# Mutating a minibinder against PTS sugar transporter subunit IIA

Our target is PTS sugar transporter subunit IIA.

Here is its sequence: MLELRDVINENMILLDLKIEKKEEVIEILVDLLGQNEKLTSKALFLKSVYDREELLSTYCGSDIAIPHGISKAVKEPAVCFARTNEISWSGPEEKVHFVFLLAVPDSKNDKDPQHLKLLSSIATLILEEQVREIWERATNKKQILESLELAVKNL

And here is our starting minibinder: SERRRRLLQELFDEQTAFYRVILKIEKKEKAVERIIASGGGSEELRALLARIRRQKRRAKRYLEAFQAAYFALLEEIDAEGEDD

Predicted starting complex, target first:
């Protein structure tokens, strides 16, 4: 069974990232996925992320955004995490400090809904108020990874 | 277009993800309610129930937003394919 901890590691976590706008963090995280050999095409995946973002902002409240895309350019499911300075996401009211970028292969296999499992895990995590405090205070990437395991165990 | 239909599937999956989370939250809510109803209540348990109910309300707002976006996109796709 696919779990959140199986699709993110320390190489996919950026702390104290300095950015000015959402496109910058999205592009940095897409580059990070490319560097970790998760993509066959950064440009194609990036387009899928922007196509999704244009429909409905992925701002989820509580300083969190979850930009994501389903694309044939994704080799395997992967998640990046960034803690940033405060930015405005899709409007001045959407203040963001924490970004999850979710990459999902474009699979026709309905019997193994990897994207549903990952989306459910992220949705559960973002509703947990205590986890945000852990992310704010984290001094290393291991603390981020441990927090993701804790949220899964509590639900 | 095929791109828009893929995005439609993406929104449907997001709705499904939040719906599944809501079902888990409701199961947890009912379990806590049964303990309180059978005389096991405490301030800690009532505080937990309040947190669970806040989580449920947040999840339902997300579900409603995704549903609204889904139907708006569906209407756009239907309009593109309409013959006069």
């Amino acid at each position: 069974m696919l779990e959140l901890r199986d699709v993110i590691n320390e190489n996919m976590i950026l702390l104290d990232l300095k950015i000015e706008k959402k496109e910058e963090v999205i592009e940095i995280l897409v580059d990070l996925l490319g560097q970790n050999e998760k993509l066959t095409s950064k440009a194609l995946f990036l387009k899928s992320v922007y196509d999704r973002e244009e429909l409905l902002s992925t701002y989820c409240g509580s300083d969190i955004a979850i930009p994501h895309g389903i694309s044939k350019a994704v080799k395997e499911p992967a998640v990046c995490f960034a803690r940033t300075n405060e930015i405005s996401w899709s409007g001045p009211e959407e203040k963001v400090h924490f970004v999850f970028l979710l990459a999902v292969p474009d699979s026709k296999n309905d019997k193994d809904p990897q994207h549903l499992k990952l989306l459910s895990s992220i949705a559960t995590l973002i509703l947990e108020e205590q986890v945000r405090e852990i992310w704010e205070r984290a001094t290393n990437k291991k603390q981020i990874l441990e927090s993701l395991e804790l949220a899964v165990k509590n639900l | 277009s095929e791109r828009r239909r893929r995005l439609l599937q993406e929104l449907f999956d997001e709705q499904t993800a939040f719906y599944r989370v809501i079902l888990k939250i409701e199961k947890k809510e009912k379990a806590v309610e049964r303990i309180i109803a059978s005389g096991g209540g405490s301030e800690e348990l009532r505080a937990l129930l309040a947190r669970i109910r806040r989580q449920k309300r947040r999840a339902k707002r997300y579900l409603e937003a995704f549903q609204a976006a889904y139907f708006a996109l569906l209407e756009e796709i239907d309009a593109e394919g309409e013959d006069d």

Every structure I describe, and everything I call an effect on binding, is computed rather than measured.

## Round 1: p.Arg3Gln, p.Arg6Asp and p.Tyr62Phe

We begin with the variant carrying p.Arg3Gln, p.Arg6Asp and p.Tyr62Phe, and the predicted verdict is a roughly equivalent binder. The binder's first helix gives up the salt bridges from Arg3 to target Asp51 and from Arg6 to target Asp106. On its second helix, Phe62 loses tyrosine's hydrogen bond to the backbone of target Cys60, but adds packing against target Ile126 and Leu127. Perhaps the gains and losses cancel. The starting design remains the running best.

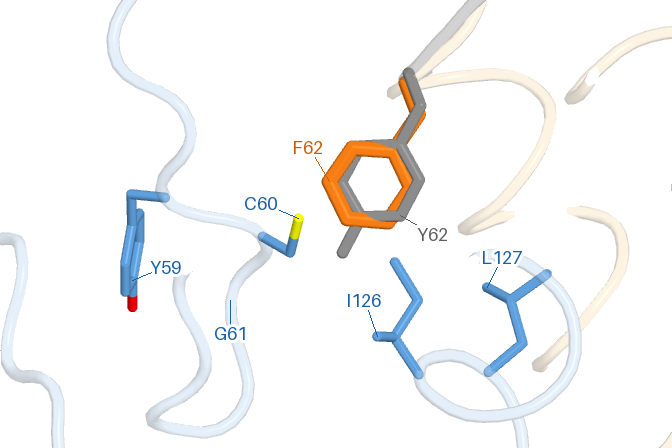
Here is p.Tyr62Phe, with the old side chain gray, the new one orange, and target residues including Cys60, Ile126 and Leu127 blue. Only one of the repeated predictions is pictured each time, with dashes for its possible hydrogen bonds; the text goes by what most predictions agree on, which may be fewer bonds.

## Round 2: p.Phe66Met

Given p.Phe66Met, we would expect improved binding. Both side chains reach from the second helix to target Leu56, and flexible methionine may fit that leucine more comfortably than a rigid ring. Elsewhere, binder Arg6 trades its salt bridge with target Asp106 for a hydrogen bond to the backbone of target Ile70, so the cause need not be local. This becomes the running best.

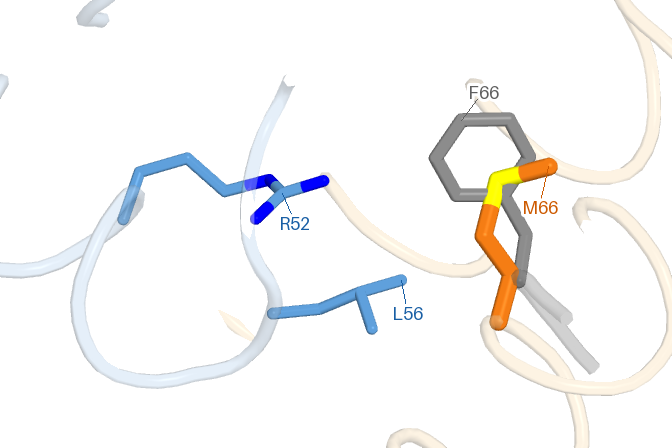
We see p.Phe66Met beside target Arg52 and Leu56.

## Round 3: p.Tyr62Trp

The mutation p.Tyr62Trp is expected to improve binding. In the running best, binder Tyr62 now leans on target Leu56 and hydrogen-bonds to the backbone of target Ser57. Tryptophan instead bonds to the backbone of target Cys60 and lies against target Cys60, Ala123, Ile126 and Leu127. Binder Gln55 also reaches that Leu127.

Why might this differ from phenylalanine? An indole offers both a broad hydrophobic face and a hydrogen-bond donor, and this patch seems to use both. We carry Trp62 forward.

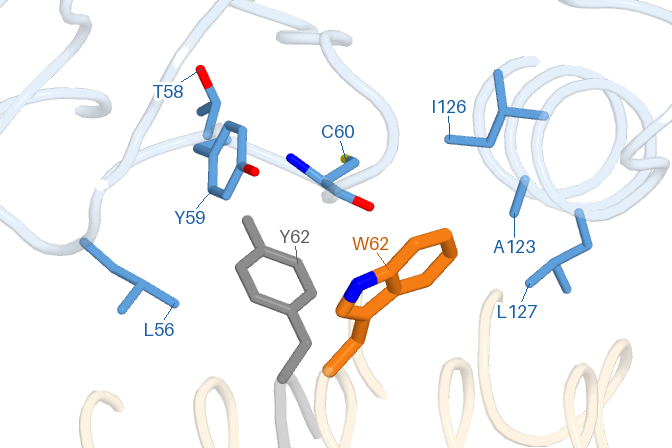
This is p.Tyr62Trp among target Leu56, Cys60, Ala123, Ile126 and Leu127.

## Round 4: p.Val21Glu

The predicted outcome of p.Val21Glu is a severely destabilized complex. Binder Val21, on the first helix, rests against target Ser120. The variant cannot be placed reliably, so I have no new contacts to offer. A longer, charged side chain may have to shed water here without finding a partner for its charge. We keep valine.

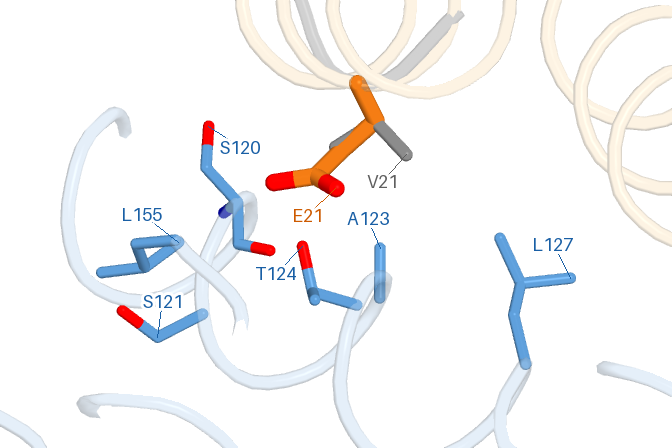
The p.Val21Glu variant is laid onto the earlier design's pose, near target Ser120, Ala123 and Thr124.

## Round 5: p.Ala17Lys

All told, the p.Ala17Lys variant is predicted to bind far more weakly. Binder Ala17 nestles against target Leu116, Leu119 and Ser120, and its backbone hydrogen-bonds to that serine. With lysine, no trustworthy arrangement emerges. My inference is that a methyl group lets the binder and target helices approach closely, leaving little room for a long, charged chain. Alanine stays.

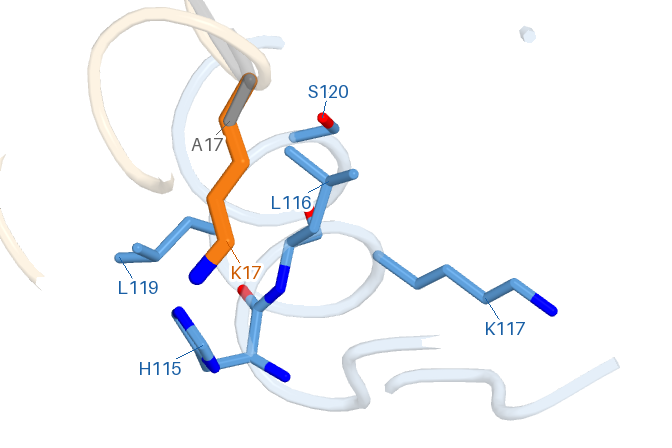
Here p.Ala17Lys is overlaid on the earlier pose, with target Leu116, Leu119 and Ser120.

## Round 6: p.Glu14Arg and p.Ala59Glu

Next comes the variant with p.Glu14Arg and p.Ala59Glu, and the computed verdict is a badly impaired binder, with no dependable placement. Binder Glu14 ordinarily forms a salt bridge with target Arg52, hydrogen-bonds to target His68 and packs against target Leu119. Arginine would bring like charges together. On the second helix, Ala59 only grazes target Leu127, where glutamate would put a charge beside a hydrophobic group. Either mutation could be responsible, and we keep neither.

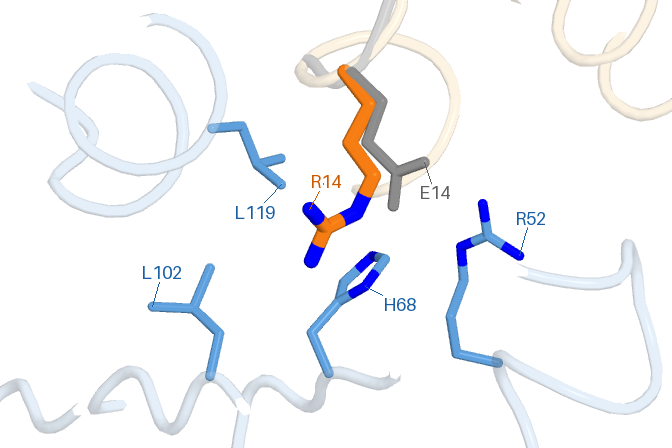
We see p.Glu14Arg superimposed on the earlier pose, near target Arg52, His68 and Leu119.

## Round 7: p.Glu14Lys

Given p.Glu14Lys alone, we would expect greatly diminished binding. Again the binder's position is uncertain, but now we learn that a charge reversal here is enough by itself. Lysine cannot replace glutamate's salt bridge to target Arg52 and probably repels that residue, an explanation that fits arginine too. Binder Glu14 stays.

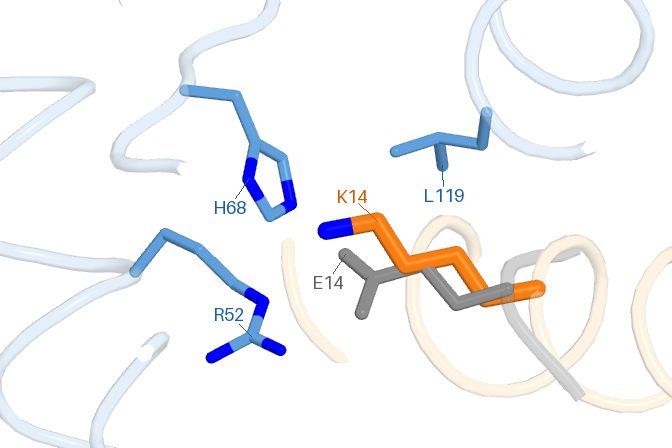
This is p.Glu14Lys on the earlier pose, with target Arg52, His68 and Leu119.

## Round 8: p.Arg3Lys and p.Leu7Ile

Together, p.Arg3Lys and p.Leu7Ile are expected to weaken binding. Binder Lys3 preserves the salt bridge to target Asp51 and, like arginine, sits near the positive charge of target Lys47. Binder Ile7 still touches target Asp51 but exchanges target Arg52 for Leu55. Farther away, binder Ala65 leaves target Leu56, while binder Arg58 gains a hydrogen bond to the backbone of target Ile126. Isoleucine branches closer to the backbone and may shift the helix, but we cannot separate the mutations. Both are dropped.

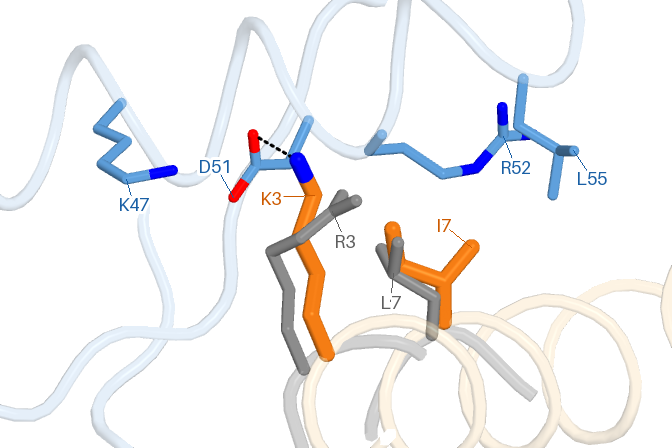
Here are p.Arg3Lys and p.Leu7Ile with target Lys47, Asp51, Arg52 and Leu55.

## Round 9: p.Leu7Phe and p.Arg20His

The modelled outcome of p.Leu7Phe with p.Arg20His is a less stable complex. Like isoleucine, binder Phe7 touches target Asp51 and Leu55 rather than Asp51 and Arg52, and its ring may crowd out binder Leu73, which loses contact with that Leu55. Binder His20 also fails to maintain arginine's packing against target Leu116. Either loss could matter, and the running best stands.

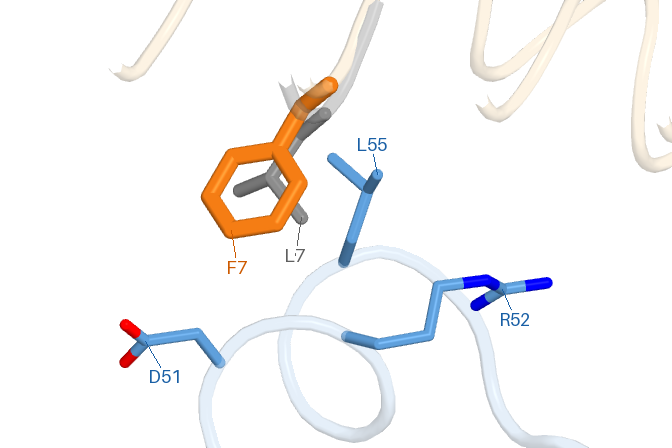
We see p.Leu7Phe beside target Asp51, Arg52 and Leu55.

## Round 10: p.Thr16Ile and p.Arg58Ala

All told, the variant with p.Thr16Ile and p.Arg58Ala is predicted to bind more weakly. Binder position 16 still touches target Leu116, although binder Arg20 no longer does. Shortening binder Arg58 removes hydrogen bonds to target Ser62 and the Cys60 backbone, along with most of its packing against target Leu127. That looks like the likelier cause, but this pair cannot establish it. We take neither forward.

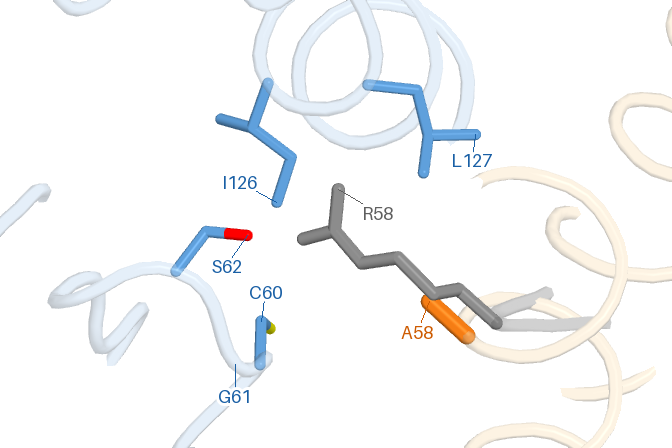
This is p.Arg58Ala near target Cys60, Ser62 and Leu127.

## Round 11: p.Arg3Gln and p.Ala59Glu

For the variant combining p.Arg3Gln and p.Ala59Glu, the predicted verdict is a severely impaired binder that settles into no convincing position. Glutamine cannot make binder Arg3's salt bridge to target Asp51, yet it is tolerated in round 1, in different company. Glu59 also appears in the steep drop of round 6. I therefore suspect its charge beside target Leu127, though we have not seen it alone. Both mutations are discarded.

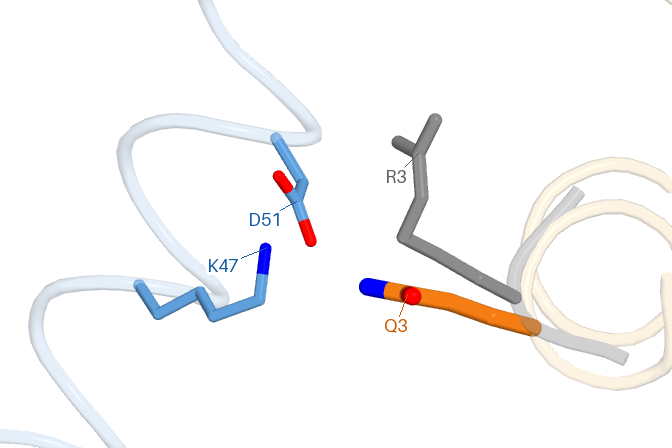
Here p.Arg3Gln is laid onto the earlier pose, beside target Lys47 and Asp51.

## Round 12: p.Asp13Met

Given p.Asp13Met, we would expect essentially unaltered binding. Binder Asp13, on the first helix, touches and hydrogen-bonds to target His115. Methionine gives up the bond but lies against both that histidine and target Leu116. Extra hydrophobic contact plausibly pays for the lost polar one, and the running best is unchanged.

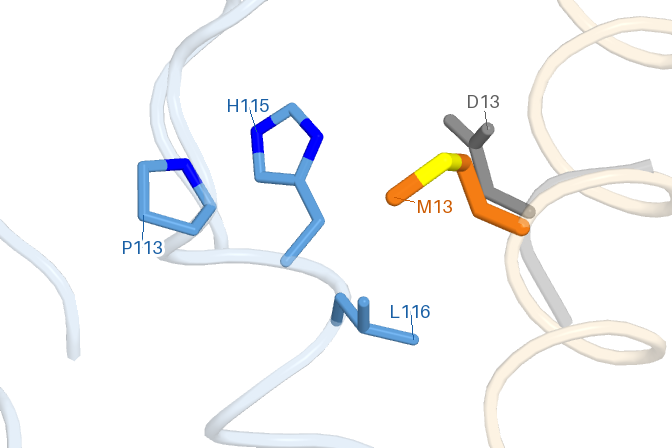
We see p.Asp13Met with target Pro113, His115 and Leu116.

## Round 13: p.Glu10Gln and p.Asp13Glu

The pair p.Glu10Gln and p.Asp13Glu is expected to improve binding. Binder Gln10 keeps the contact with target Ile70 while removing a charge beside that hydrophobic residue. Binder Glu13, a carbon longer than aspartate, retains the hydrogen bond to target His115 and also reaches target Pro113. Either could help, apparently enough to outweigh the contacts lost between binder Leu7 and target Arg52, and between binder Ala17 and target Ser120. Both join the running best.

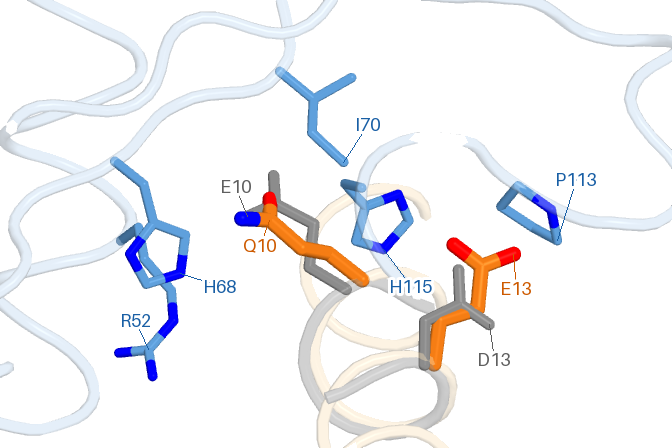
Here are p.Asp13Glu and p.Glu10Gln with target Ile70, Pro113 and His115.

## Round 14: p.Arg20Val, p.Ala65Gln and p.Met66Val

The computed outcome of p.Arg20Val, p.Ala65Gln and p.Met66Val is a more stable complex. Binder Val20 lets go of target Leu116, while Gln65 and Val66 on the second helix both meet target Leu56, as their predecessors do. Elsewhere, binder Gln10 picks up target Arg52, and binder Ala17 recovers target Ser120. The helices may be seating themselves better, but the contacts do not single out a mutation. All three go forward.

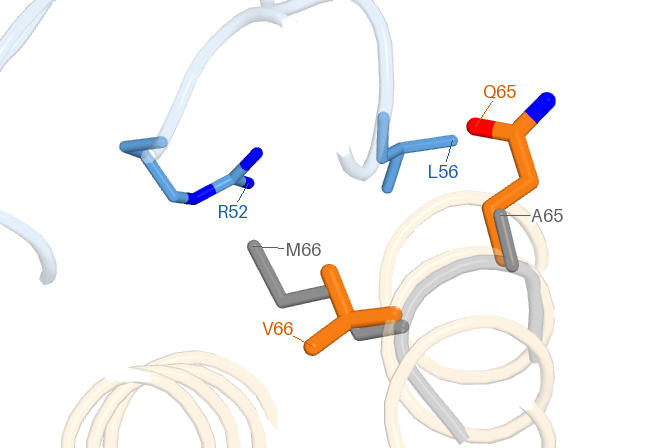
We see p.Met66Val and p.Ala65Gln near target Arg52 and Leu56.

## Round 15: p.Glu13Pro and p.Ala69Ile

All told, the variant with p.Glu13Pro and p.Ala69Ile is predicted to bind far more weakly. Binder Pro13 touches target His115 but loses the hydrogen bond. Binder Glu14 loses packing against target Arg52 and His115, and binder Phe18 against target Leu119. Proline lacks the backbone hydrogen that a helix relies on, so local distortion is a reasonable guess. However, the bulkier binder Ile69, which touches target Leu55 as well as Leu56, could also disturb the fit. We keep neither.

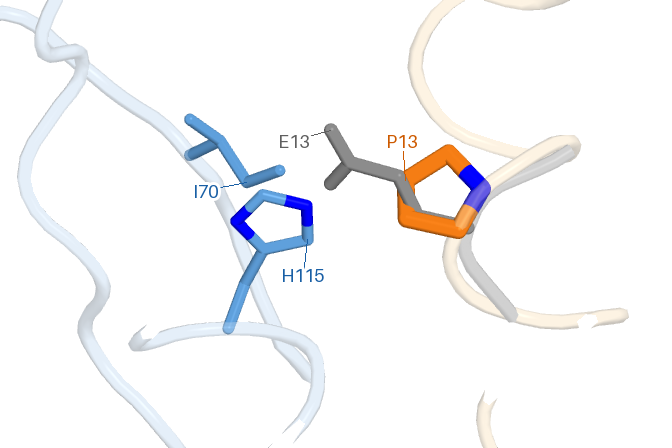
This is p.Glu13Pro beside target Ile70 and His115.

## Round 16: p.Arg46Leu

Now take the p.Arg46Leu variant, whose predicted verdict is a roughly equivalent binder. Neither side chain at this second-helix position makes lasting contact with the target, which probably explains why losing a charge matters so little. The running best keeps arginine.

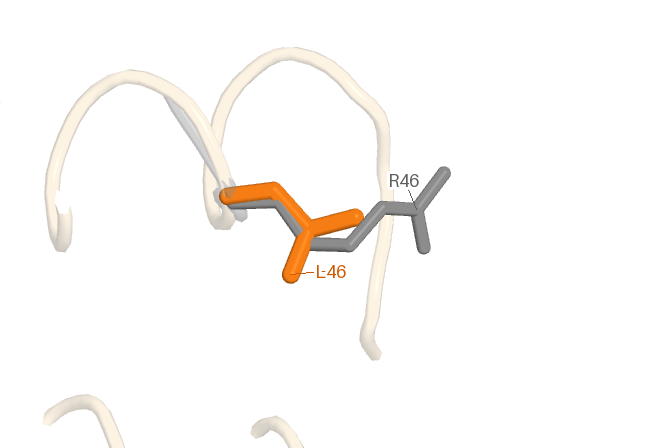
Here is p.Arg46Leu, with no target residue close enough to draw.

## Round 17: p.Ile25Thr

Given p.Ile25Thr, we would expect much the same binding. Binder Ile25, on the first helix, merely brushes target Leu127, and so does the smaller, more polar threonine. There seems to be little packing to lose. Isoleucine stays.

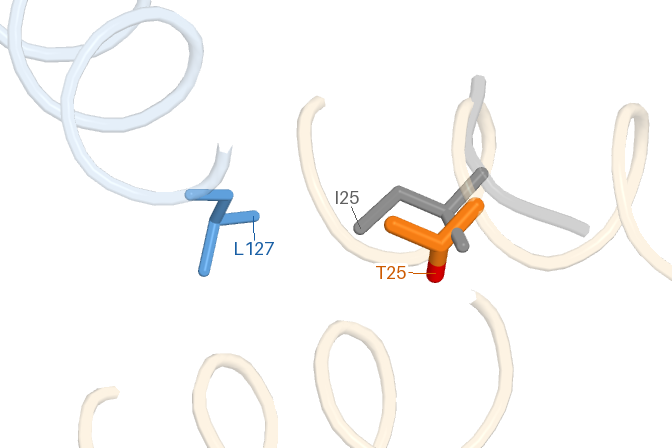
We see p.Ile25Thr next to target Leu127.

## Round 18: p.Arg58Gln

The mutation p.Arg58Gln is expected to leave binding about as it is. Binder Gln58 loses the hydrogen bonds to target Ser62 and the Cys60 backbone, but still rests against target Leu127. Recall that alanine loses most of that packing as well. Packing may therefore matter more here than the bonds, or p.Thr16Ile may account for the decline in round 10. We retain arginine.

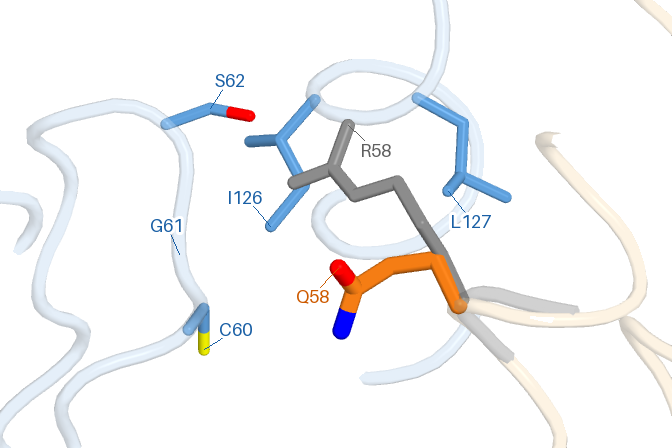
This is p.Arg58Gln with target Cys60, Ser62 and Leu127.

## The resulting design and what the target wants

The overall best is the design from round 14, carrying p.Glu10Gln, p.Asp13Glu, p.Arg20Val, p.Tyr62Trp, p.Ala65Gln and p.Phe66Val relative to the start. Its predicted binding is far better than the starting design's, and its interface is modelled with confidence.

Here is its sequence: SERRRRLLQQLFEEQTAFYVVILKIEKKEKAVERIIASGGGSEELRALLARIRRQKRRAKRWLEQVQAAYFALLEEIDAEGEDD

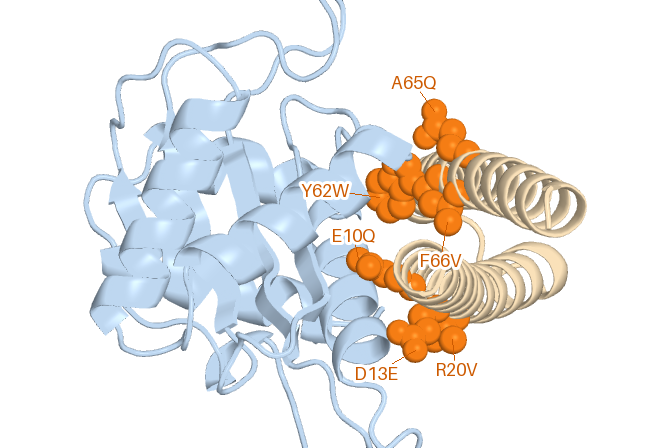
This is the whole final complex, with the target pale blue, the binder pale orange, and side chains that differ from the start as orange spheres.

So what do the predictions favor? On the binder's first helix, they favor a negative charge at position 14, facing target Arg52 and His68. They favor compact, uncharged residues at 17 and 21, which, together with binder Phe18, lie along the target helix from Leu116 to Ala123. Leucine at 7 and the combination of Gln10 and Glu13 also suit the binder, although that evidence comes from paired mutations.

On the second helix, they favor tryptophan at 62, donating a hydrogen bond to the backbone of target Cys60 while covering target Ala123, Ile126 and Leu127. Binder position 58 seems to need enough length to reach that leucine, but need not be charged. Uncharged side chains at binder positions 65, 66, 69 and 73 cover target Leu55 and Leu56.

The predictions argue against a positive charge at binder position 14 and long, charged side chains at 17 or 21. With less certainty, because neither is tried alone, they also argue against glutamate at 59 and proline at 13.